The target was darcynin, a bacterial protein.

Target sequence: MSEPAPSQNITVFMLIKTTPAWLALPPKARFAFFDAHVRPLLAARPQVRLRYFDAEFYTARCTDVMMWETSDQSAYRAIVEELRETLFWDHYFQIVEIVPAVEDAYADHYDQDRIA

Starting binder: SFYEEAKKSLKKAKSLDEFIERAVKYAKEAIDAGDKRAISAAKMAAIAEFFEQNPDASMDEMKEVLKEIKKKLEERVDNKELIDKYFPDN

A model of the two together, with the target as the first chain:
């Protein structure tokens, strides 16, 4: 029996924008929301990593960028399904765009050093 | 919206006990309907309104309120899986 091929990492940039409903929340309630509805989803699926970036200083297009990283796309999709079952999706945040990408695929194809 | 109706009801509470009873009412309704988004909304209505009424409260004080809500849900709702999912003991 042969070993399965290694899974490729995918990076997903989710561009989101706060809504008036989010801005109306007291600051402590905003932190409580992430603790209650987002952090547990990540804790259940440690193969998916999240980095969270504030973008409102540099663009009006979105207010935040969530950078999701995983080699297990089904785990990422499960998190998204759970997020859609919370006030995160289309109530506290507008989902502006989702951009999937593969890091340095060009360099990897030609067995060369990464650009950065 | 369900979220805004829950918050409006919670705003009328004249005591913490009444606040908890009102929060339980909306959470129970959402759980009985099997509506996961409504359950999230009921929980967030309680969190948001608690901090609006108690701006100096700590996160631990809010967690104690959620524990009381969970306790009453366990007594009144036969759906341990949804209760544990949305009101974990952390």
């Amino acid at each position: 029996m042969s070993e399965p091929a290694p899974s490729q990492n995918i990076t997903v940039f989710m561009l989101i924008k706060t809504t008036p409903a989010w801005l109306a929340l007291p600051p402590k309630a905003r932190f409580a929301f992430f603790d209650a509805h987002v952090r547990p989803l990540l804790a259940a699926r440690p193969q998916v990593r999240l980095r969270y970036f504030d973008a409102e200083f540099y663009t009006a297009r979105c207010t935040d960028v969530m950078m999701w990283e995983t080699s297990d796309q089904s785990a990422y999709r499960a998190i998204v399904e759970e997020l859609r079952e919370t006030l995160f999706w289309d109530h506290y945040f507008q989902i502006v765009e989702i951009v999937p990408a593969v890091e340095d695929a060009y360099a990897d194809h030609y067995d060369q050093d990464r650009i950065a | 919206s369900f979220y805004e109706e829950a918050k409006k009801s919670l705003k009328k509470a004249k005591s913490l006990d009444e606040f908890i009873e009102r929060a339980v009412k909306y959470a129970k309704e959402a759980i009985d309907a099997g509506d996961k988004r409504a359950i999230s909304a009921a929980k967030m209505a309680a969190i948001a309104e608690f901090f609006e009424q108690n701006p100096d409260a700590s996160m631990d004080e809010m967690k104690e309120v959620l524990k009381e809500i969970k306790k009453k849900l366990e007594e009144r709702v036969d759906n341990k899986e949804l209760i544990d999912k949305y009101f974990p003991d952390n």

Every structure and binding outcome here came from computation rather than experiment.

## Round 1: K43R, I47H, P55A, D56E

The binder received K43R, I47H, P55A and D56E, and predicted binding fell sharply. Its Ile47, in helix 3, had packed against target Ala29 and Ala32, whereas the more polar histidine kept only Ala32. Arg43 reached target Ala36, and Ala55's backbone hydrogen-bonded to target Lys28. Poorer cover of the alanines may have outweighed these additions, and the starting design remained the incumbent.

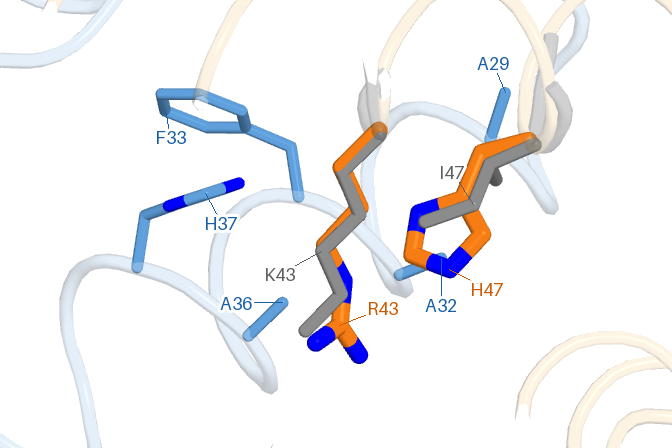
Binder changes I47H and K43R near target Ala29, Ala32 and Ala36, with old side chains gray, new ones orange and target residues blue. Throughout, dashed lines are the polar contacts of just the one model drawn; some don't hold up in repeat predictions, and the text doesn't count them.

## Round 2: R37W, E52S

R37W with E52S improved predicted binding, and both were carried forward. The binder's Arg37, in helix 3, had hydrogen-bonded to the backbone of target Arg84, Glu85, Thr86 and Trp89. Tryptophan kept only the Thr86 bond but laid its ring against Glu85, Thr86 and Leu87. Ser52 largely withdrew from target Pro26. The extra packing may have helped, though neither change was tested alone.

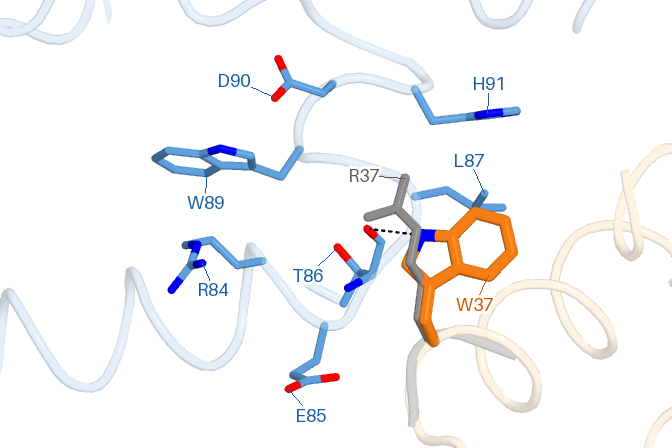
R37W beside target Arg84, Glu85, Thr86, Leu87 and Trp89.

## Round 3: A48L, D56N

A48L and D56N brought a large predicted loss, leaving no reliable model of the complex. Binder Ala48 had sat just within reach of target Leu25, Pro26 and Ala29, while Asp56, in a loop, grazed target Lys28. Leucine may have been too bulky for that gap.

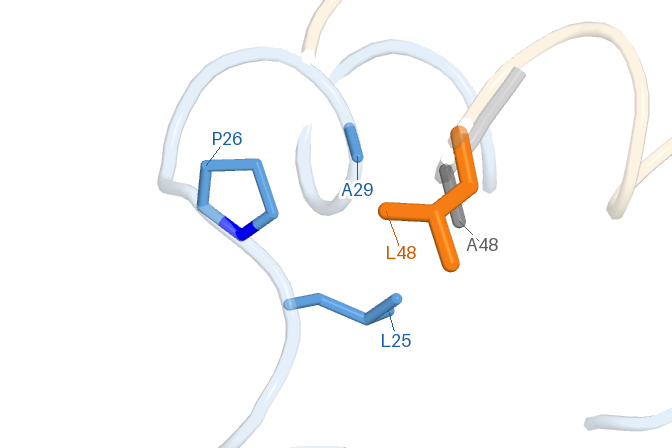
A48L beside target Leu25, Pro26 and Ala29.

## Round 4: S40H

On its own, S40H reduced predicted binding. Binder Ser40 had rested against target Thr86. Histidine kept that contact and added packing and a hydrogen bond with target His37. The contacts did not explain the loss, although the ring may have been an awkward fit.

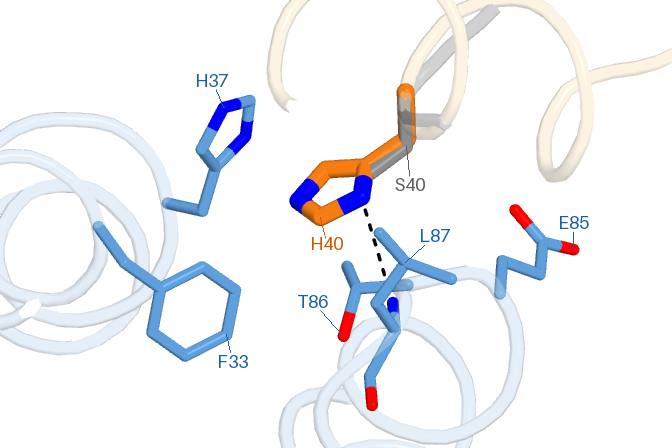
S40H near target His37 and Thr86.

## Round 5: M44I

Predicted binding was greatly reduced by M44I. The binder's Met44 had nestled among target Phe33, His37, Leu87 and Tyr92, and isoleucine touched the same residues. The difference presumably lay in shape: a flexible, unbranched methionine can adapt to a hollow that a shorter, branched side chain fills poorly.

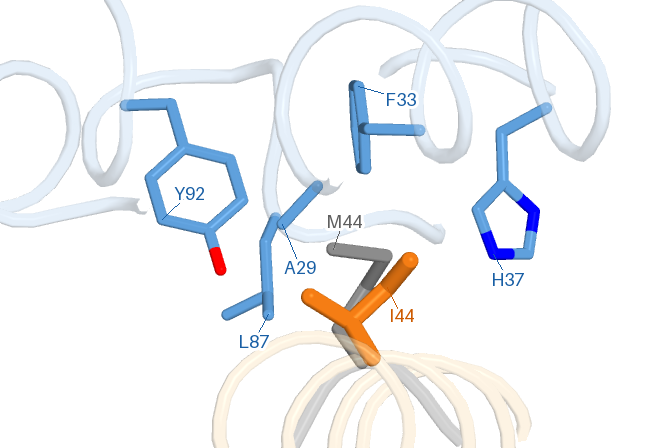
M44I among target Phe33, His37, Leu87 and Tyr92.

## Round 6: S40G, K43E, M44F, M59L

Combining S40G, K43E, M44F and M59L gave a predicted loss. Binder Phe44 lay toward target Ala32 and Ala36, giving up Leu87 and Tyr92. Gly40 lost the packing on target Thr86, and Leu59, in helix 4, lost methionine's hold on target Lys28 and Ala32. A new hydrogen bond from Glu43 to target His37 apparently could not compensate.

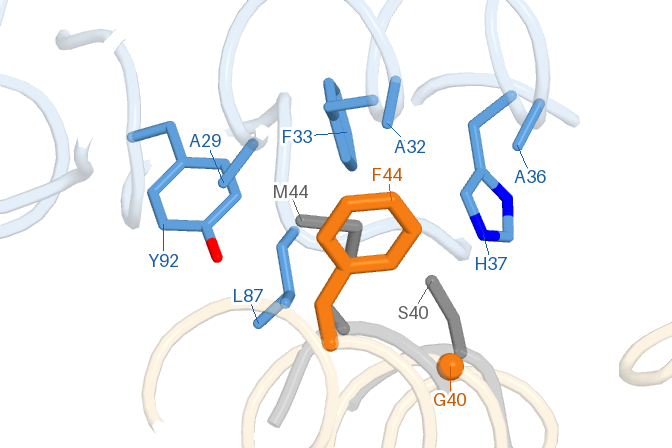
M44F and S40G near target Ala32, Phe33, His37, Leu87 and Tyr92.

## Round 7: M44G

M44G lowered predicted binding substantially. With no side chain, binder position 44 left target Phe33 and His37 and only brushed Leu87 and Tyr92. The binder's Trp37 also lost its contacts with target Glu85 and Thr86, suggesting that methionine helped seat the whole helix.

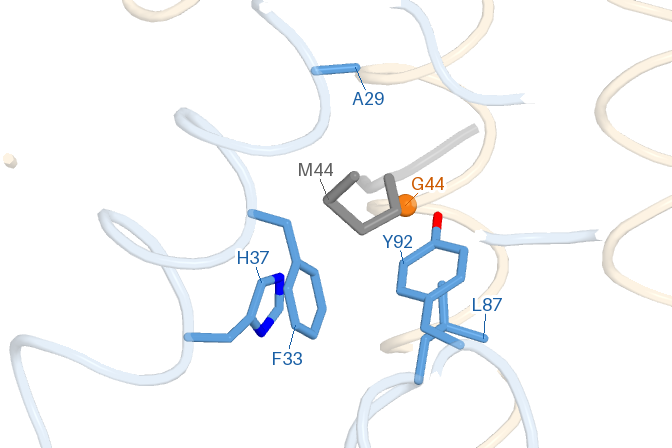
M44G opposite target Phe33, His37, Leu87 and Tyr92.

## Round 8: K43S

The single change K43S produced a predicted gain and joined the incumbent. Binder Lys43 had scarcely reached target Ala36 and His37, but serine hydrogen-bonded to His37. Binder Met44 also picked up target Leu25, and Lys36 formed a salt bridge with target Glu85. A short hydroxyl side chain probably suited the histidine better than a long, charged one.

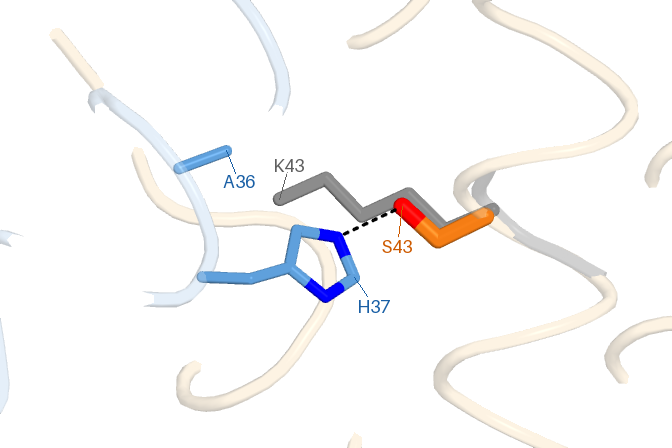
K43S beside target Ala36 and His37.

## Round 9: K36R, S43T, P55I, D56F

With K36R, S43T, P55I and D56F, predicted binding was reduced. Binder Thr43 packed against target His37 without serine's hydrogen bond, one possible cause. At binder position 36, arginine moved the salt bridge from target Glu85 to Glu82. The hydrophobic loop residues Ile55 and Phe56 found little to touch.

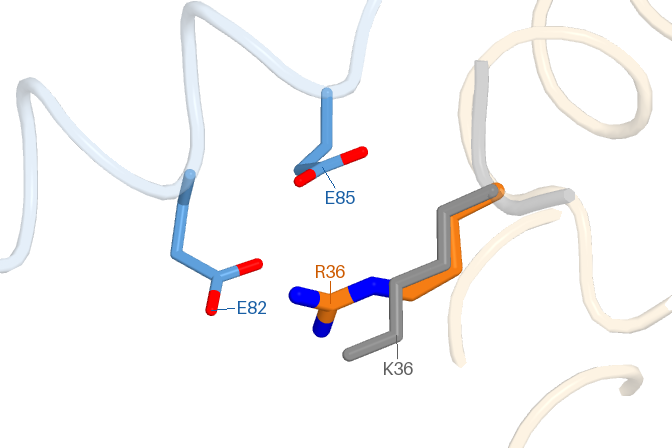
K36R near target Glu82 and Glu85.

## Round 10: Y3I, A41L

Y3I together with A41L led to a predicted loss. The binder's Tyr3, in helix 1, had packed against target Leu87, His91 and Tyr92 and hydrogen-bonded to Tyr92. Isoleucine made no lasting contact. Binder Leu41 kept Leu87 and added His91, but seemingly could not replace the tyrosine's ring and hydroxyl.

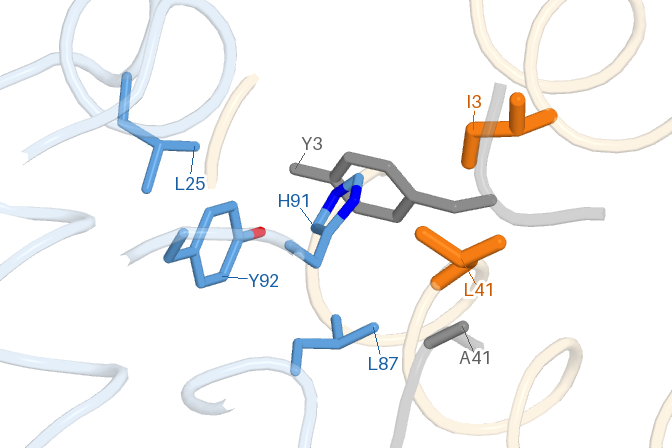
Y3I and A41L near target Leu87, His91 and Tyr92.

## Round 11: K11R, V24A, W37R, I39V

K11R, V24A, W37R and I39V improved predicted binding, giving a new incumbent. Back at binder position 37, arginine restored the hydrogen bonds to the backbone of target Arg84, Glu85 and Trp89, alongside Thr86. Its guanidinium group is well suited to exposed carbonyls. The other changes made no steady target contact but may have adjusted the fold. Since the opposite swap had accompanied a predicted gain in round 2, arginine could not be credited alone.

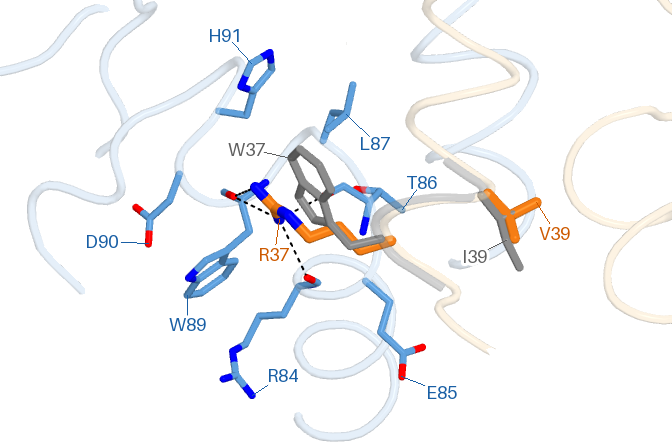
W37R and I39V, shown with target Arg84, Glu85, Thr86 and Trp89.

## Round 12: Y3R, K36H, R37H, M59G

A large predicted loss followed Y3R, K36H, R37H and M59G. Histidine at binder position 37 packed against target Leu87 but made none of arginine's backbone bonds. Arg3 held only target His91, and Gly59 let go of target Lys28 and Ala32. Binder His36 gained a hydrogen bond to target Glu85, probably too little to offset the missing contacts.

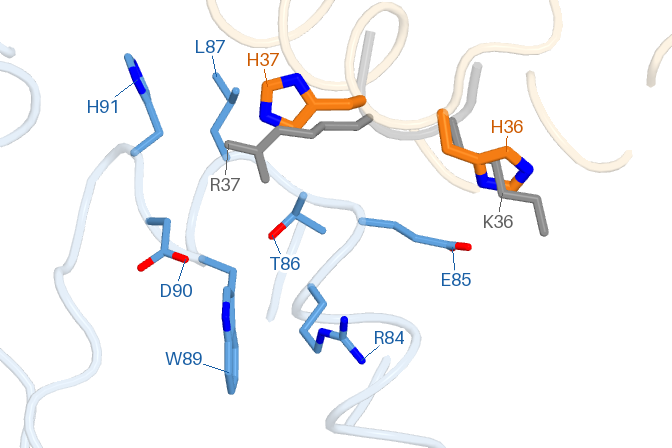
R37H and K36H near target Arg84, Glu85, Thr86 and Leu87.

## Round 13: Y86F

Y86F left predicted binding essentially unchanged, and the incumbent stayed. Both rings, in the binder's helix 5, packed against target His37, so the hydroxyl appeared dispensable. New salt bridges from binder Lys36 and Lys85 to target Glu85 brought no evident benefit.

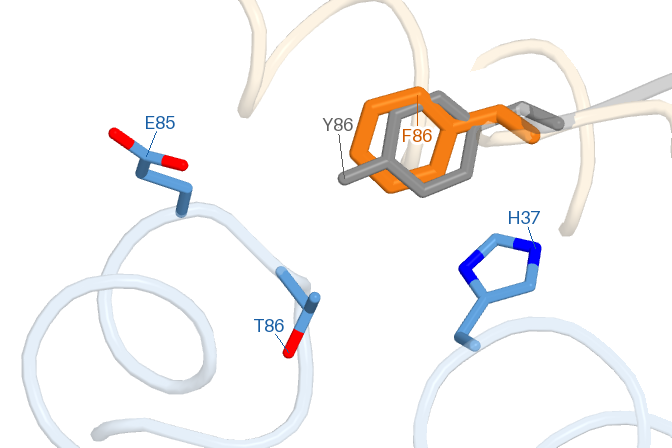
Y86F beside target His37.

## Round 14: K36S, A41V, S43T, F51V

Predicted binding dropped steeply with K36S, A41V, S43T and F51V, and the binder's placement became uncertain. Its Phe51 had covered target Pro26, Lys28 and Ala29, a surface that valine was probably too small to span. The other changes disturbed the partners of target Glu85, Leu87 and His37, so no single cause stood out.

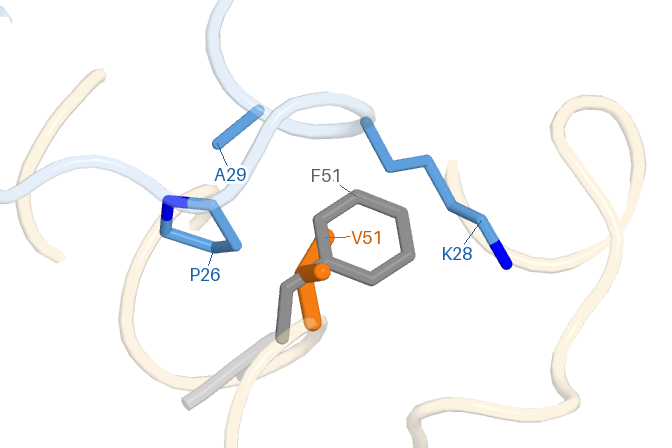
F51V near target Pro26, Lys28 and Ala29.

## Round 15: R37L, S40E, A48F, M59I

R37L, S40E, A48F and M59I greatly reduced predicted binding and yielded no dependable complex. Leucine could not supply the side-chain hydrogen bonds of binder Arg37. Glu40 and Phe48 may have crowded the spaces beside target Thr86 and Pro26, while Ile59 replaced the methionine lying against target Lys28 and Ala32.

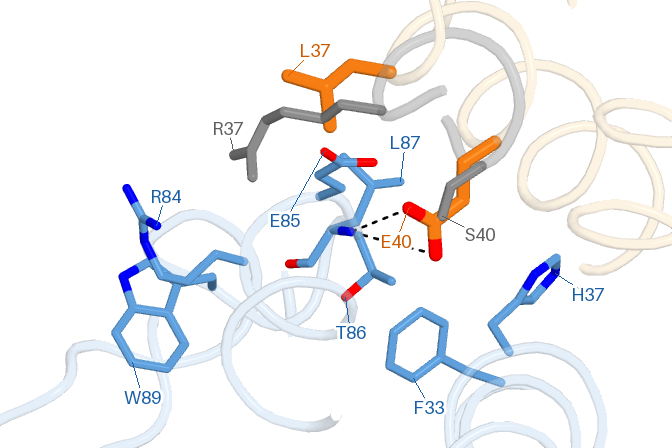
R37L and S40E near target His37, Arg84, Thr86 and Trp89.

## Round 16: K36H, M44Y, M59R, Y86L

K36H, M44Y, M59R and Y86L caused a large predicted loss, with no trustworthy binding position. Tyrosine may have been too rigid and bulky for the hollow around binder Met44, and Arg59 risked repulsion from target Lys28. The other changes altered residues that had packed against target Glu85 and His37.

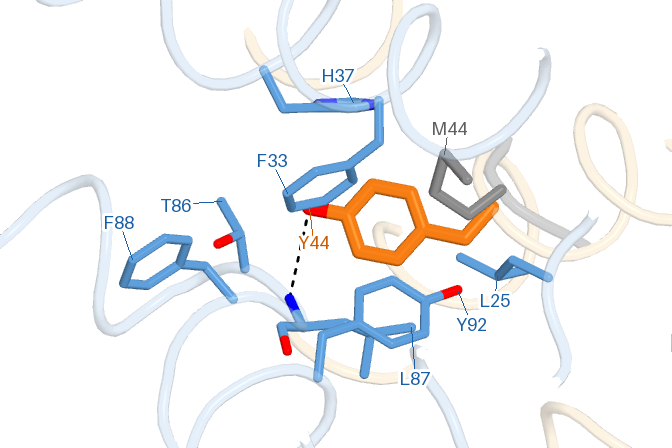
M44Y among target Leu25, Phe33, His37, Leu87 and Tyr92.

## The resulting binder

The best design was the round 11 incumbent, with K11R, V24A, I39V, K43S and E52S relative to the start. Its predicted binding was greatly improved, and its interface was modelled with confidence.

Final binder: SFYEEAKKSLRKAKSLDEFIERAAKYAKEAIDAGDKRAVSAASMAAIAEFFSQNPDASMDEMKEVLKEIKKKLEERVDNKELIDKYFPDN

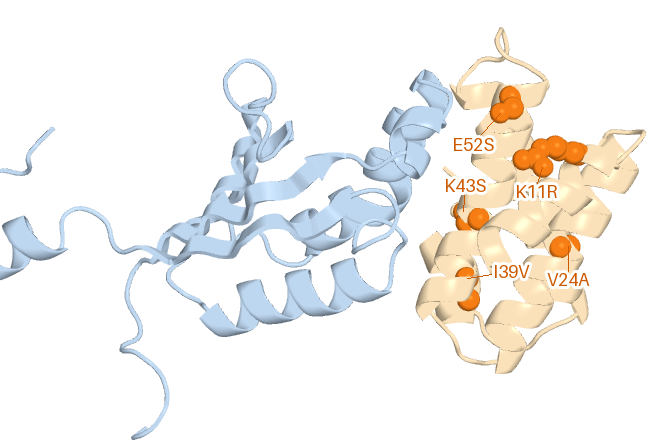
The final complex, with the target pale blue, the binder pale orange and side chains differing from the start as orange spheres.

## What darcynin asked of a binder

The predictions favored an interface centered on binder helix 3, with flexible Met44 among target Leu25, Phe33, His37, Leu87 and Tyr92. They also favored small hydroxyl side chains at binder positions 40 and 43, hydrogen-bonding to target His37.

Evidence elsewhere came mostly from combined changes. It supported hydrophobic cover from binder Ile47, Phe51 and Met59 over target Pro26, Lys28, Ala29 and Ala32, and binder Tyr3 against target Leu87, His91 and Tyr92. Binder position 37 suited arginine, bonding to the target backbone from Arg84 to Trp89, although tryptophan also served. At binder position 86, either tyrosine or phenylalanine would do.

The predictions disfavored replacing binder Met44, enlarging Ser40 and, less certainly, adding bulk at Ala41 or Ala48. Extra hydrogen bonds or salt bridges did not reliably improve predicted binding, which seemed to depend more on how well each side chain fitted.